Researcher: The target is acylphosphatase from Micrococcaceae: MSPHYIGTMADAADHDAGQDVRLRARVEGVVQAVGFRYWTVRKAEELSLTGTVRNEDDGTVAVVVEGPQSVVLEFRRWLGSDDAPGRVDHVEESVSPATGEFSSFDVVY
The starting design is an 85-residue minibinder: HSEEEERKVREIIELIKGFPRVAFENISELEGYKILKIIELPTGDGTLLFFIVKRDGKSYLTIIEVSDLPEKERNLLMKIIKAYQ

Here is the predicted structure of the unmutated complex.
Amino acid sequence: MSPHYIGTMADAADHDAGQDVRLRARVEGVVQAVGFRYWTVRKAEELSLTGTVRNEDDGTVAVVVEGPQSVVLEFRRWLGSDDAPGRVDHVEESVSPATGEFSSFDVVY
Amino acid sequence: HSEEEERKVREIIELIKGFPRVAFENISELEGYKILKIIELPTGDGTLLFFIVKRDGKSYLTIIEVSDLPEKERNLLMKIIKAYQ
């Protein structure tokens, strides 16, 4: 019997080898024109995640990524790390169930 | 990703591991550094430039995605690169 994990994140991590989540992130900082989108695509592909990355008119980068929760968490740790290009000053994020709408990870415009 | 692009990316990653990163909000900040090396990585959508730069006895990496630059910033960058050569 699969437990219902919506009520705790620890339970979700323990039981959800097959359930995907969506991370939506608004990345603030020196993040445009520094190769951020290129390296984000490469990282998502390395982790077999799907979704999109987009430069926004306000100078931020919008990222949507879907995949297994533990892998999405690894991606999130990279997003604010010294290994990511530019300088990430803040990430405004939310997590929801994945929709499954993406077949790859792409730059969008 | 082509095999050639992947090989070049691996070479670049090994080269830059030894340099702390610096991020510039605008291209004019590059003028405060001495350029030691420029590495070009053509991508499907444009060009990444990897700059190894030096100031106050320390060397740094900065990365510039040329296709994302406004015209004024791109023109300044080209002028800086020309002066380096």
How does it sit?

Modeller: Every structure and binding outcome here is a prediction from a modelled interface, not a measurement. The binder's first helix and first two strands meet the target helix bearing Y38, W39 and R42. Binder E65 and D68 pair with target R37, while binder A23 and E25 lie against target V30 and R87.

Researcher: Each step mutates the baseline, the best binder so far. What about E25->R + I64->L, in a loop and strand 3?

Modeller: The pair is predicted to be tolerated, leaving the baseline unchanged. R25 still rests on target V30, although a salt bridge to target R87 becomes a meeting of like charges, so that bridge seems dispensable. Position 64 only grazes the target either way.

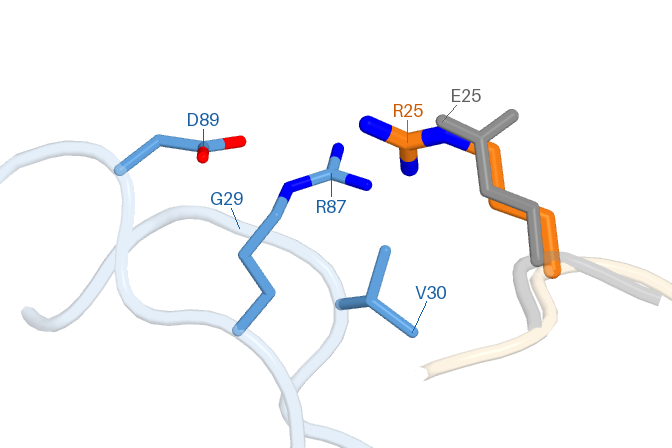
E25->R near target G29, V30, R87 and D89, with the old side chain gray, the new one orange and target residues blue. Dashes in these pictures mark polar contacts in a single prediction; the text counts only contacts that most of the models share.

Researcher: And E65->F + D68->V, in strand 3 and the following loop?

Modeller: That is predicted to be severely damaging. Both acids formed salt bridges with target R37, which hydrophobic replacements cannot do. This is a plausible cause, but the variant cannot be placed reliably.

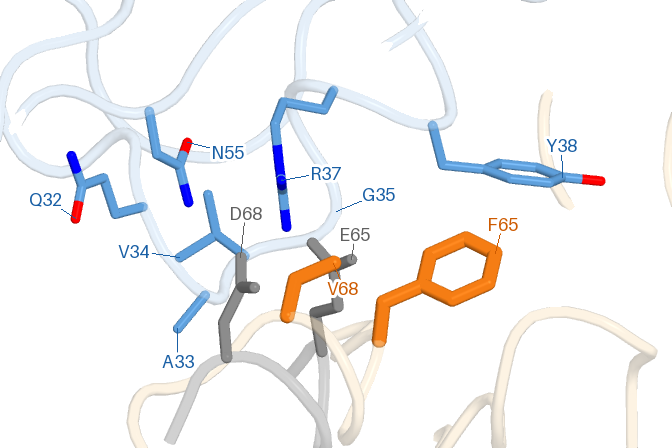
E65->F + D68->V laid onto the earlier pose, with target A33, R37 and N55.

Researcher: What does D68->N do alone?

Modeller: It is computed to be unfavorable. The amide still touches target A33 and hydrogen-bonds to target R37 and N55, but loses the salt bridge and the bond to that alanine's backbone. With size nearly unchanged, the negative charge probably matters.

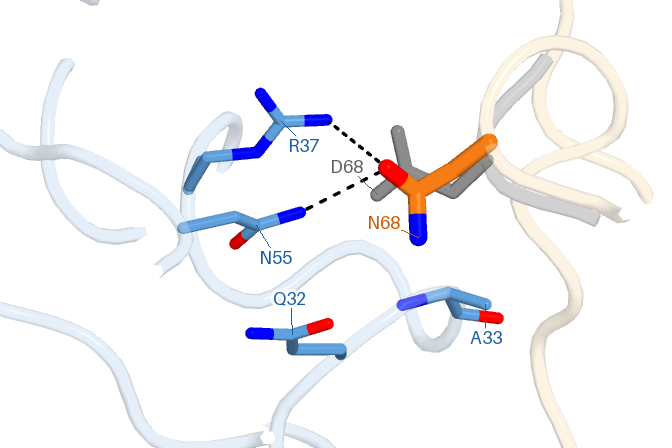
D68->N among target Q32, A33, R37 and N55.

Researcher: How does L48->W fare in strand 2?

Modeller: It is predicted to be very damaging. Leucine lay against target Y38, and the bulky indole may not fit there, though no dependable pose confirms this.

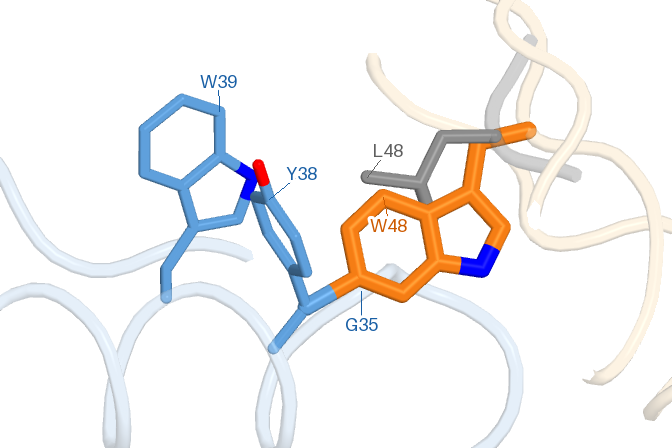
L48->W beside target G35, Y38 and W39.

Researcher: What about L41->K + F50->M, in strands 1 and 2?

Modeller: This step is computed to be unfavorable. L41 packed against target Y38 and F50 against target W39, while their replacements only brush those rings. Binder H1, E5 and E6 also lose polar contacts. Poorer cover of the rings may loosen the patch, but neither mutation can be singled out.

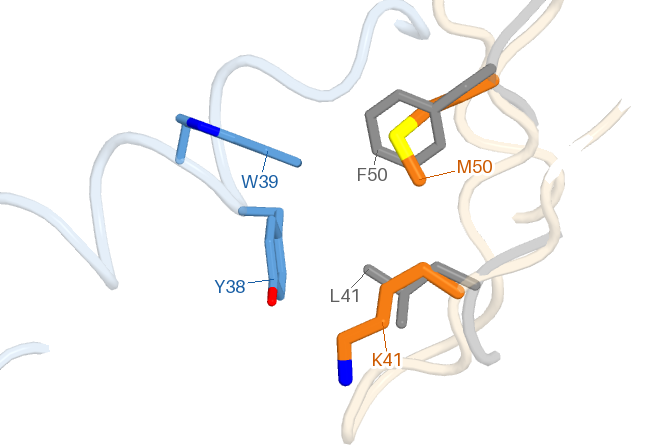
L41->K + F50->M with target Y38 and W39.

Researcher: And the loop mutation D45->L?

Modeller: It is predicted to be advantageous and enters the baseline. Aspartate's hydrogen bond to target Y109 gives way to leucine packing against target Y38 and V107. Covering that nonpolar surface is apparently worth more than the polar bond.

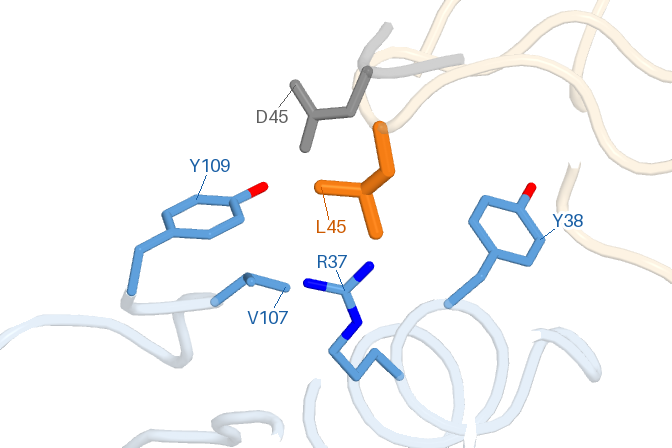
D45->L near target R37, Y38, V107 and Y109.

Researcher: With L45 in place, what about E6->D + D68->K?

Modeller: Together they are computed to be strongly unfavorable. In helix 1, the shorter D6 preserves the salt bridge to target R42. K68, however, puts a positive charge beside target R37 and loses the hydrogen bonds to target A33 and N55, making it the likelier cause.

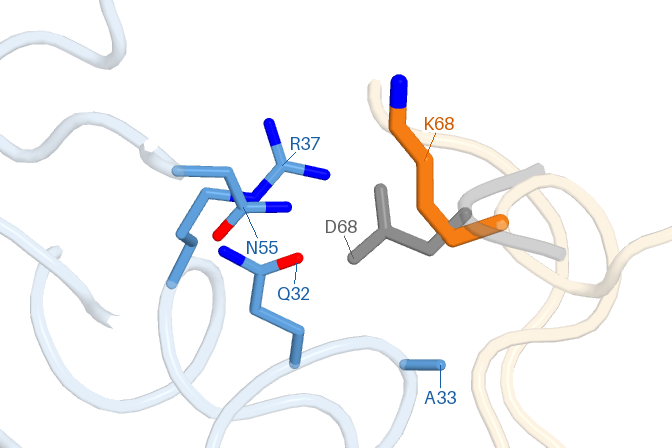
D68->K among target Q32, A33, R37 and N55.

Researcher: What happens with E25->L?

Modeller: It is predicted to be highly damaging. Leucine loses hold of target V30 and R87. Binder A23 leaves target V30 and G86, and binder I63 leaves target V34, although binder F24 reaches target G86. Since arginine was tolerated, I infer that this position suits a long side chain with a charged tip of either sign.

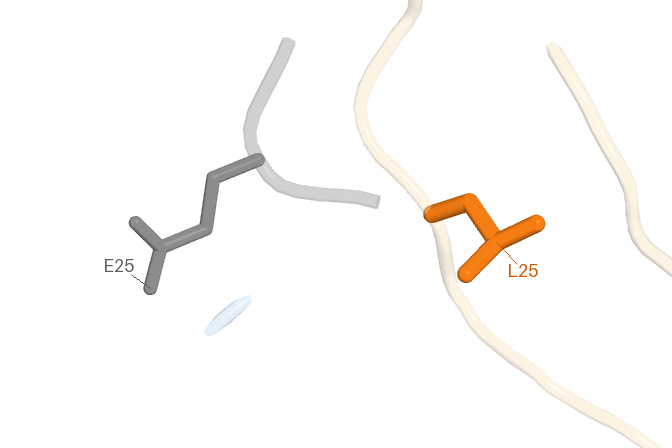
E25->L, with the old binder laid onto the new pose.

Researcher: And F24->M + L48->F?

Modeller: That combination is computed to be very unfavorable. Loop residue F24 only skimmed target V30, while L48 sat against target Y38. The new arrangement is uncertain. An aromatic ring at 48 may again crowd the site, but M24 could contribute.

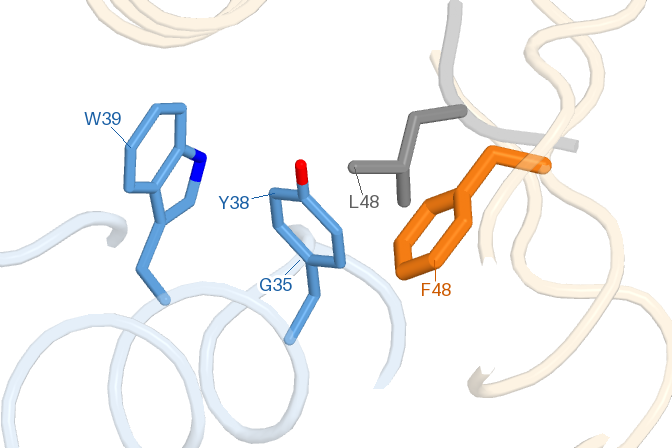
L48->F beside target G35, Y38 and W39.

Researcher: How about E6->Y + F50->R?

Modeller: The prediction is a severely damaging change, with no trustworthy pose. Tyrosine cannot reproduce the salt bridge to target R42, and arginine brings charge where phenylalanine met target W39. Either could be responsible.

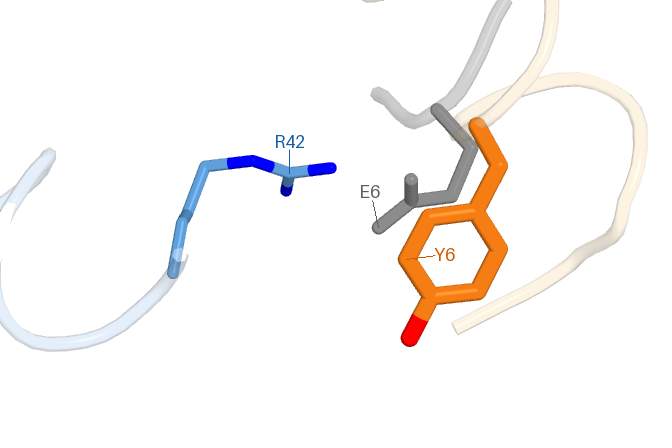
E6->Y laid onto the earlier pose, near target R42.

Researcher: What does I63->V + D68->R give?

Modeller: It is computed to be strongly unfavorable. Valine shortens the strand 3 side chain that touched target V34, and arginine replaces an acid paired with target R37. Repulsion would fit the lysine result, though this variant's placement is unresolved.

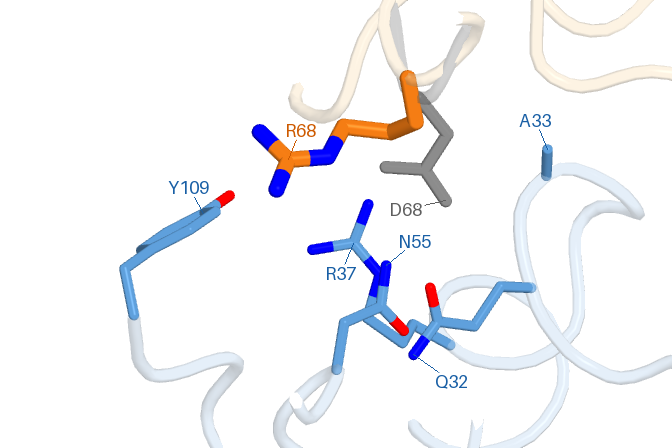
D68->R with target Q32, A33, R37, N55 and Y109.

Researcher: And R21->K + E65->D?

Modeller: This pair is computed to be favorable, and both mutations join the baseline. Loop residue 21 moves its hydrogen bond from the backbone of target A84 to that of target D82. D65 keeps its backbone bond and packing with target A33, but here loses contact with target G35 and the bridge to target R37. These contacts do not readily explain the gain.

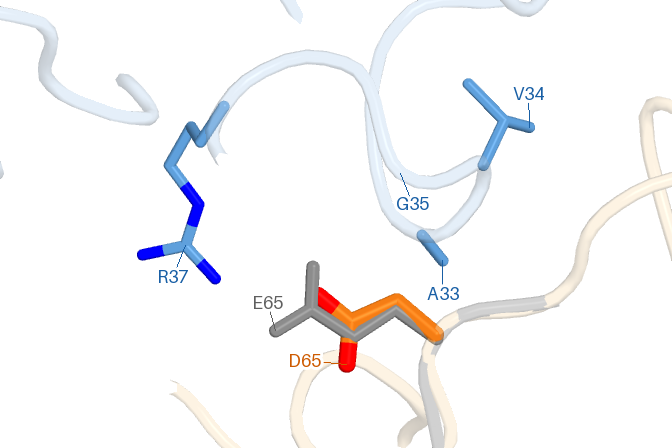
E65->D beside target A33, V34, G35 and R37.

Researcher: From that baseline, what about F24->V?

Modeller: It is predicted to be damaging. Phenylalanine grazed target V30, and valine grazes target V30 and V34, so the contacts say little. The larger ring may support the binder's own loop.

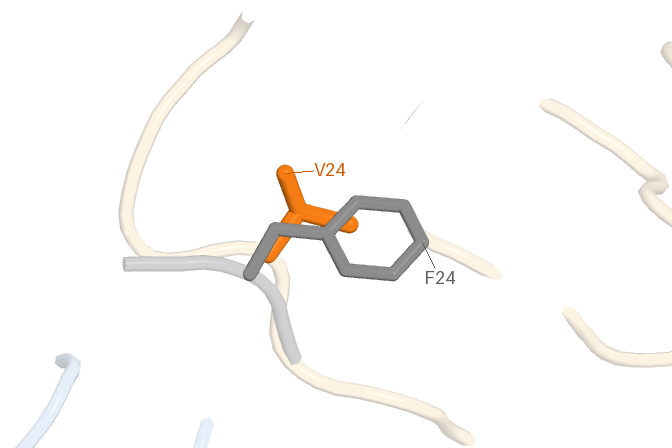
F24->V in close-up.

Researcher: How does I63->F compare?

Modeller: It is predicted to be tolerated, and the baseline keeps I63. The side chain switches from target V34 to target W39, which binder F50 releases. Binder E5 gains a bridge to target R42, and binder K21 settles against target D82. The exchanges may roughly cancel.

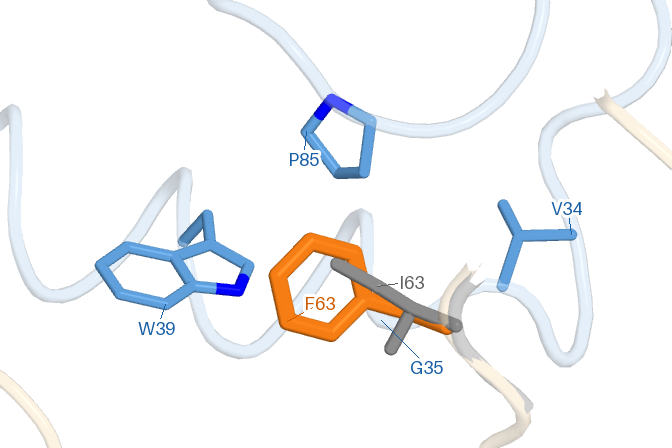
I63->F among target V34, G35, W39 and P85.

Researcher: And L45->I?

Modeller: That is computed to be neutral, so L45 stays. Isoleucine retains the packing with target Y38 and V107 and also reaches target R37. Either branched hydrophobic residue seems to cover this patch.

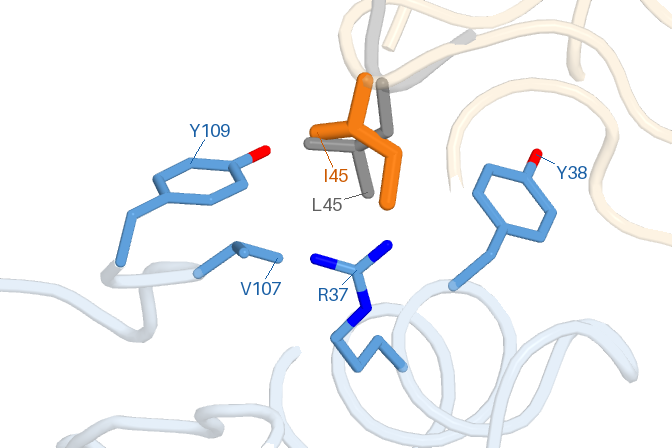
L45->I near target R37, Y38, V107 and Y109.

Researcher: What about L41->F?

Modeller: It is computed to be unfavorable. Both side chains lie against target Y38, so no lost contact accounts for it. Leucine's shape may simply fit better than a rigid ring.

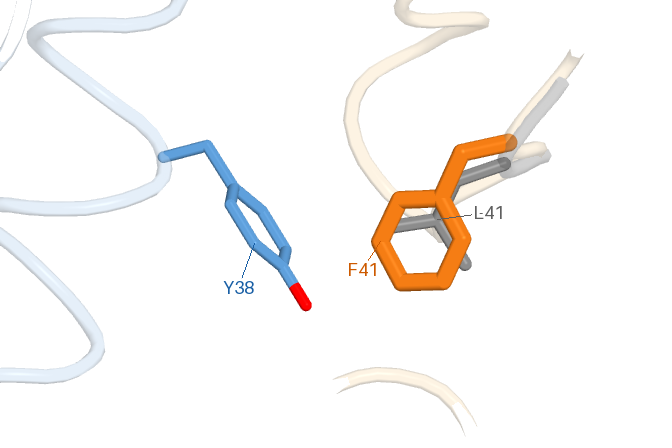
L41->F beside target Y38.

Researcher: What comes of F24->N + A83->E?

Modeller: This step is predicted to be very damaging, and its pose is unreliable. F24 had only glancing contact with target V30, and binder A83, in helix 3, had no lasting target contact. A disturbance within the binder is possible, but cannot be assigned to either mutation.

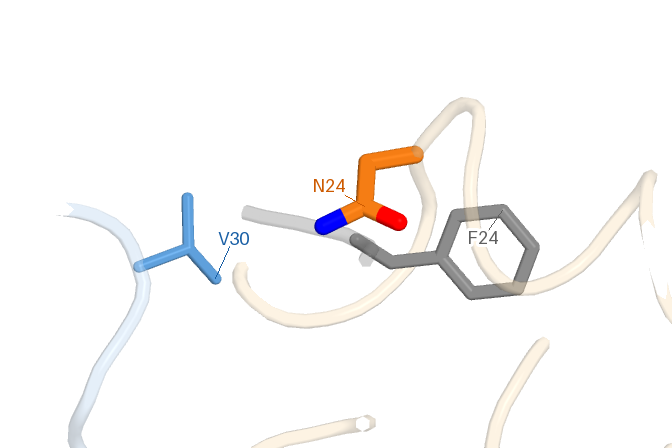
F24->N laid onto the earlier pose, near target V30.

Researcher: And I16->K + L61->Y, in helix 1 and strand 3?

Modeller: They are predicted to be advantageous together and are carried forward. Neither old residue engaged the target steadily. K16 now forms a salt bridge with target D83 and hydrogen-bonds to its backbone, while Y61 brushes target D82. Binder I12 meets target W39 as binder F50 leaves it, and binder K21 packs against target G86. Pairing lysine with this acidic loop plausibly helps, though its effect is not isolated.

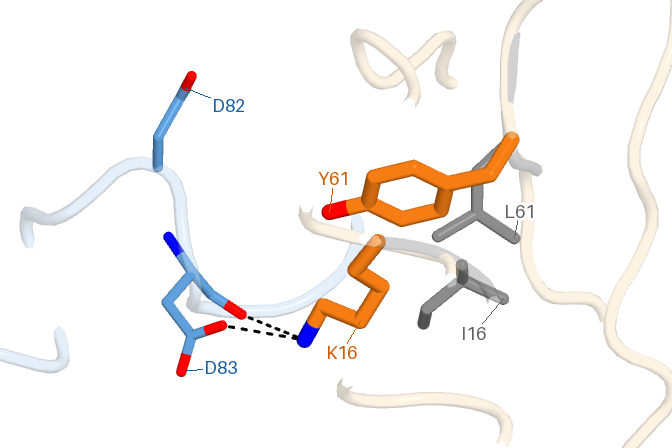
I16->K + L61->Y near target D82 and D83, with the old binder laid onto the new pose.

Researcher: Which design is best overall?

Modeller: The one carrying I16->K + R21->K + D45->L + L61->Y + E65->D. It is computed to be far more favorable than the start, with a confidently modelled interface in which D65 does bridge to target R37.
Its sequence is: HSEEEERKVREIIELKKGFPKVAFENISELEGYKILKIIELPTGLGTLLFFIVKRDGKSYYTIIDVSDLPEKERNLLMKIIKAYQ

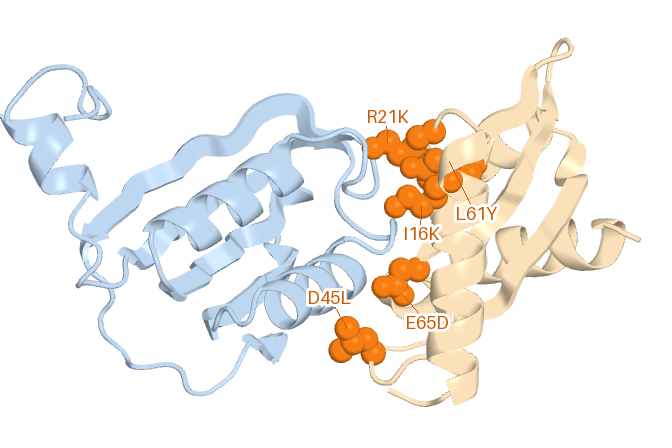
The whole final complex, with the target pale blue, the binder pale orange and side chains that differ from the start as orange spheres.

Researcher: So what does this target want from a binder?

Modeller: The predictions favor aliphatic packing around target Y38: leucine at binder positions 41 and 48, and leucine or isoleucine at 45. Binder V9 and I12 cover target W39. Around this patch they favor complementary charges, with binder D65 and D68 facing target R37, an acid at 6 facing target R42, and K16 and K21 along the target's D82 to G86 loop. The gains involving 16, 21 and 65 come only from paired mutations.

They also favor keeping binder F24 and a long, charged side chain at 25 against target V30. They argue against aromatic rings at 41 or 48, leucine at 25, and a neutral or positive residue at 68.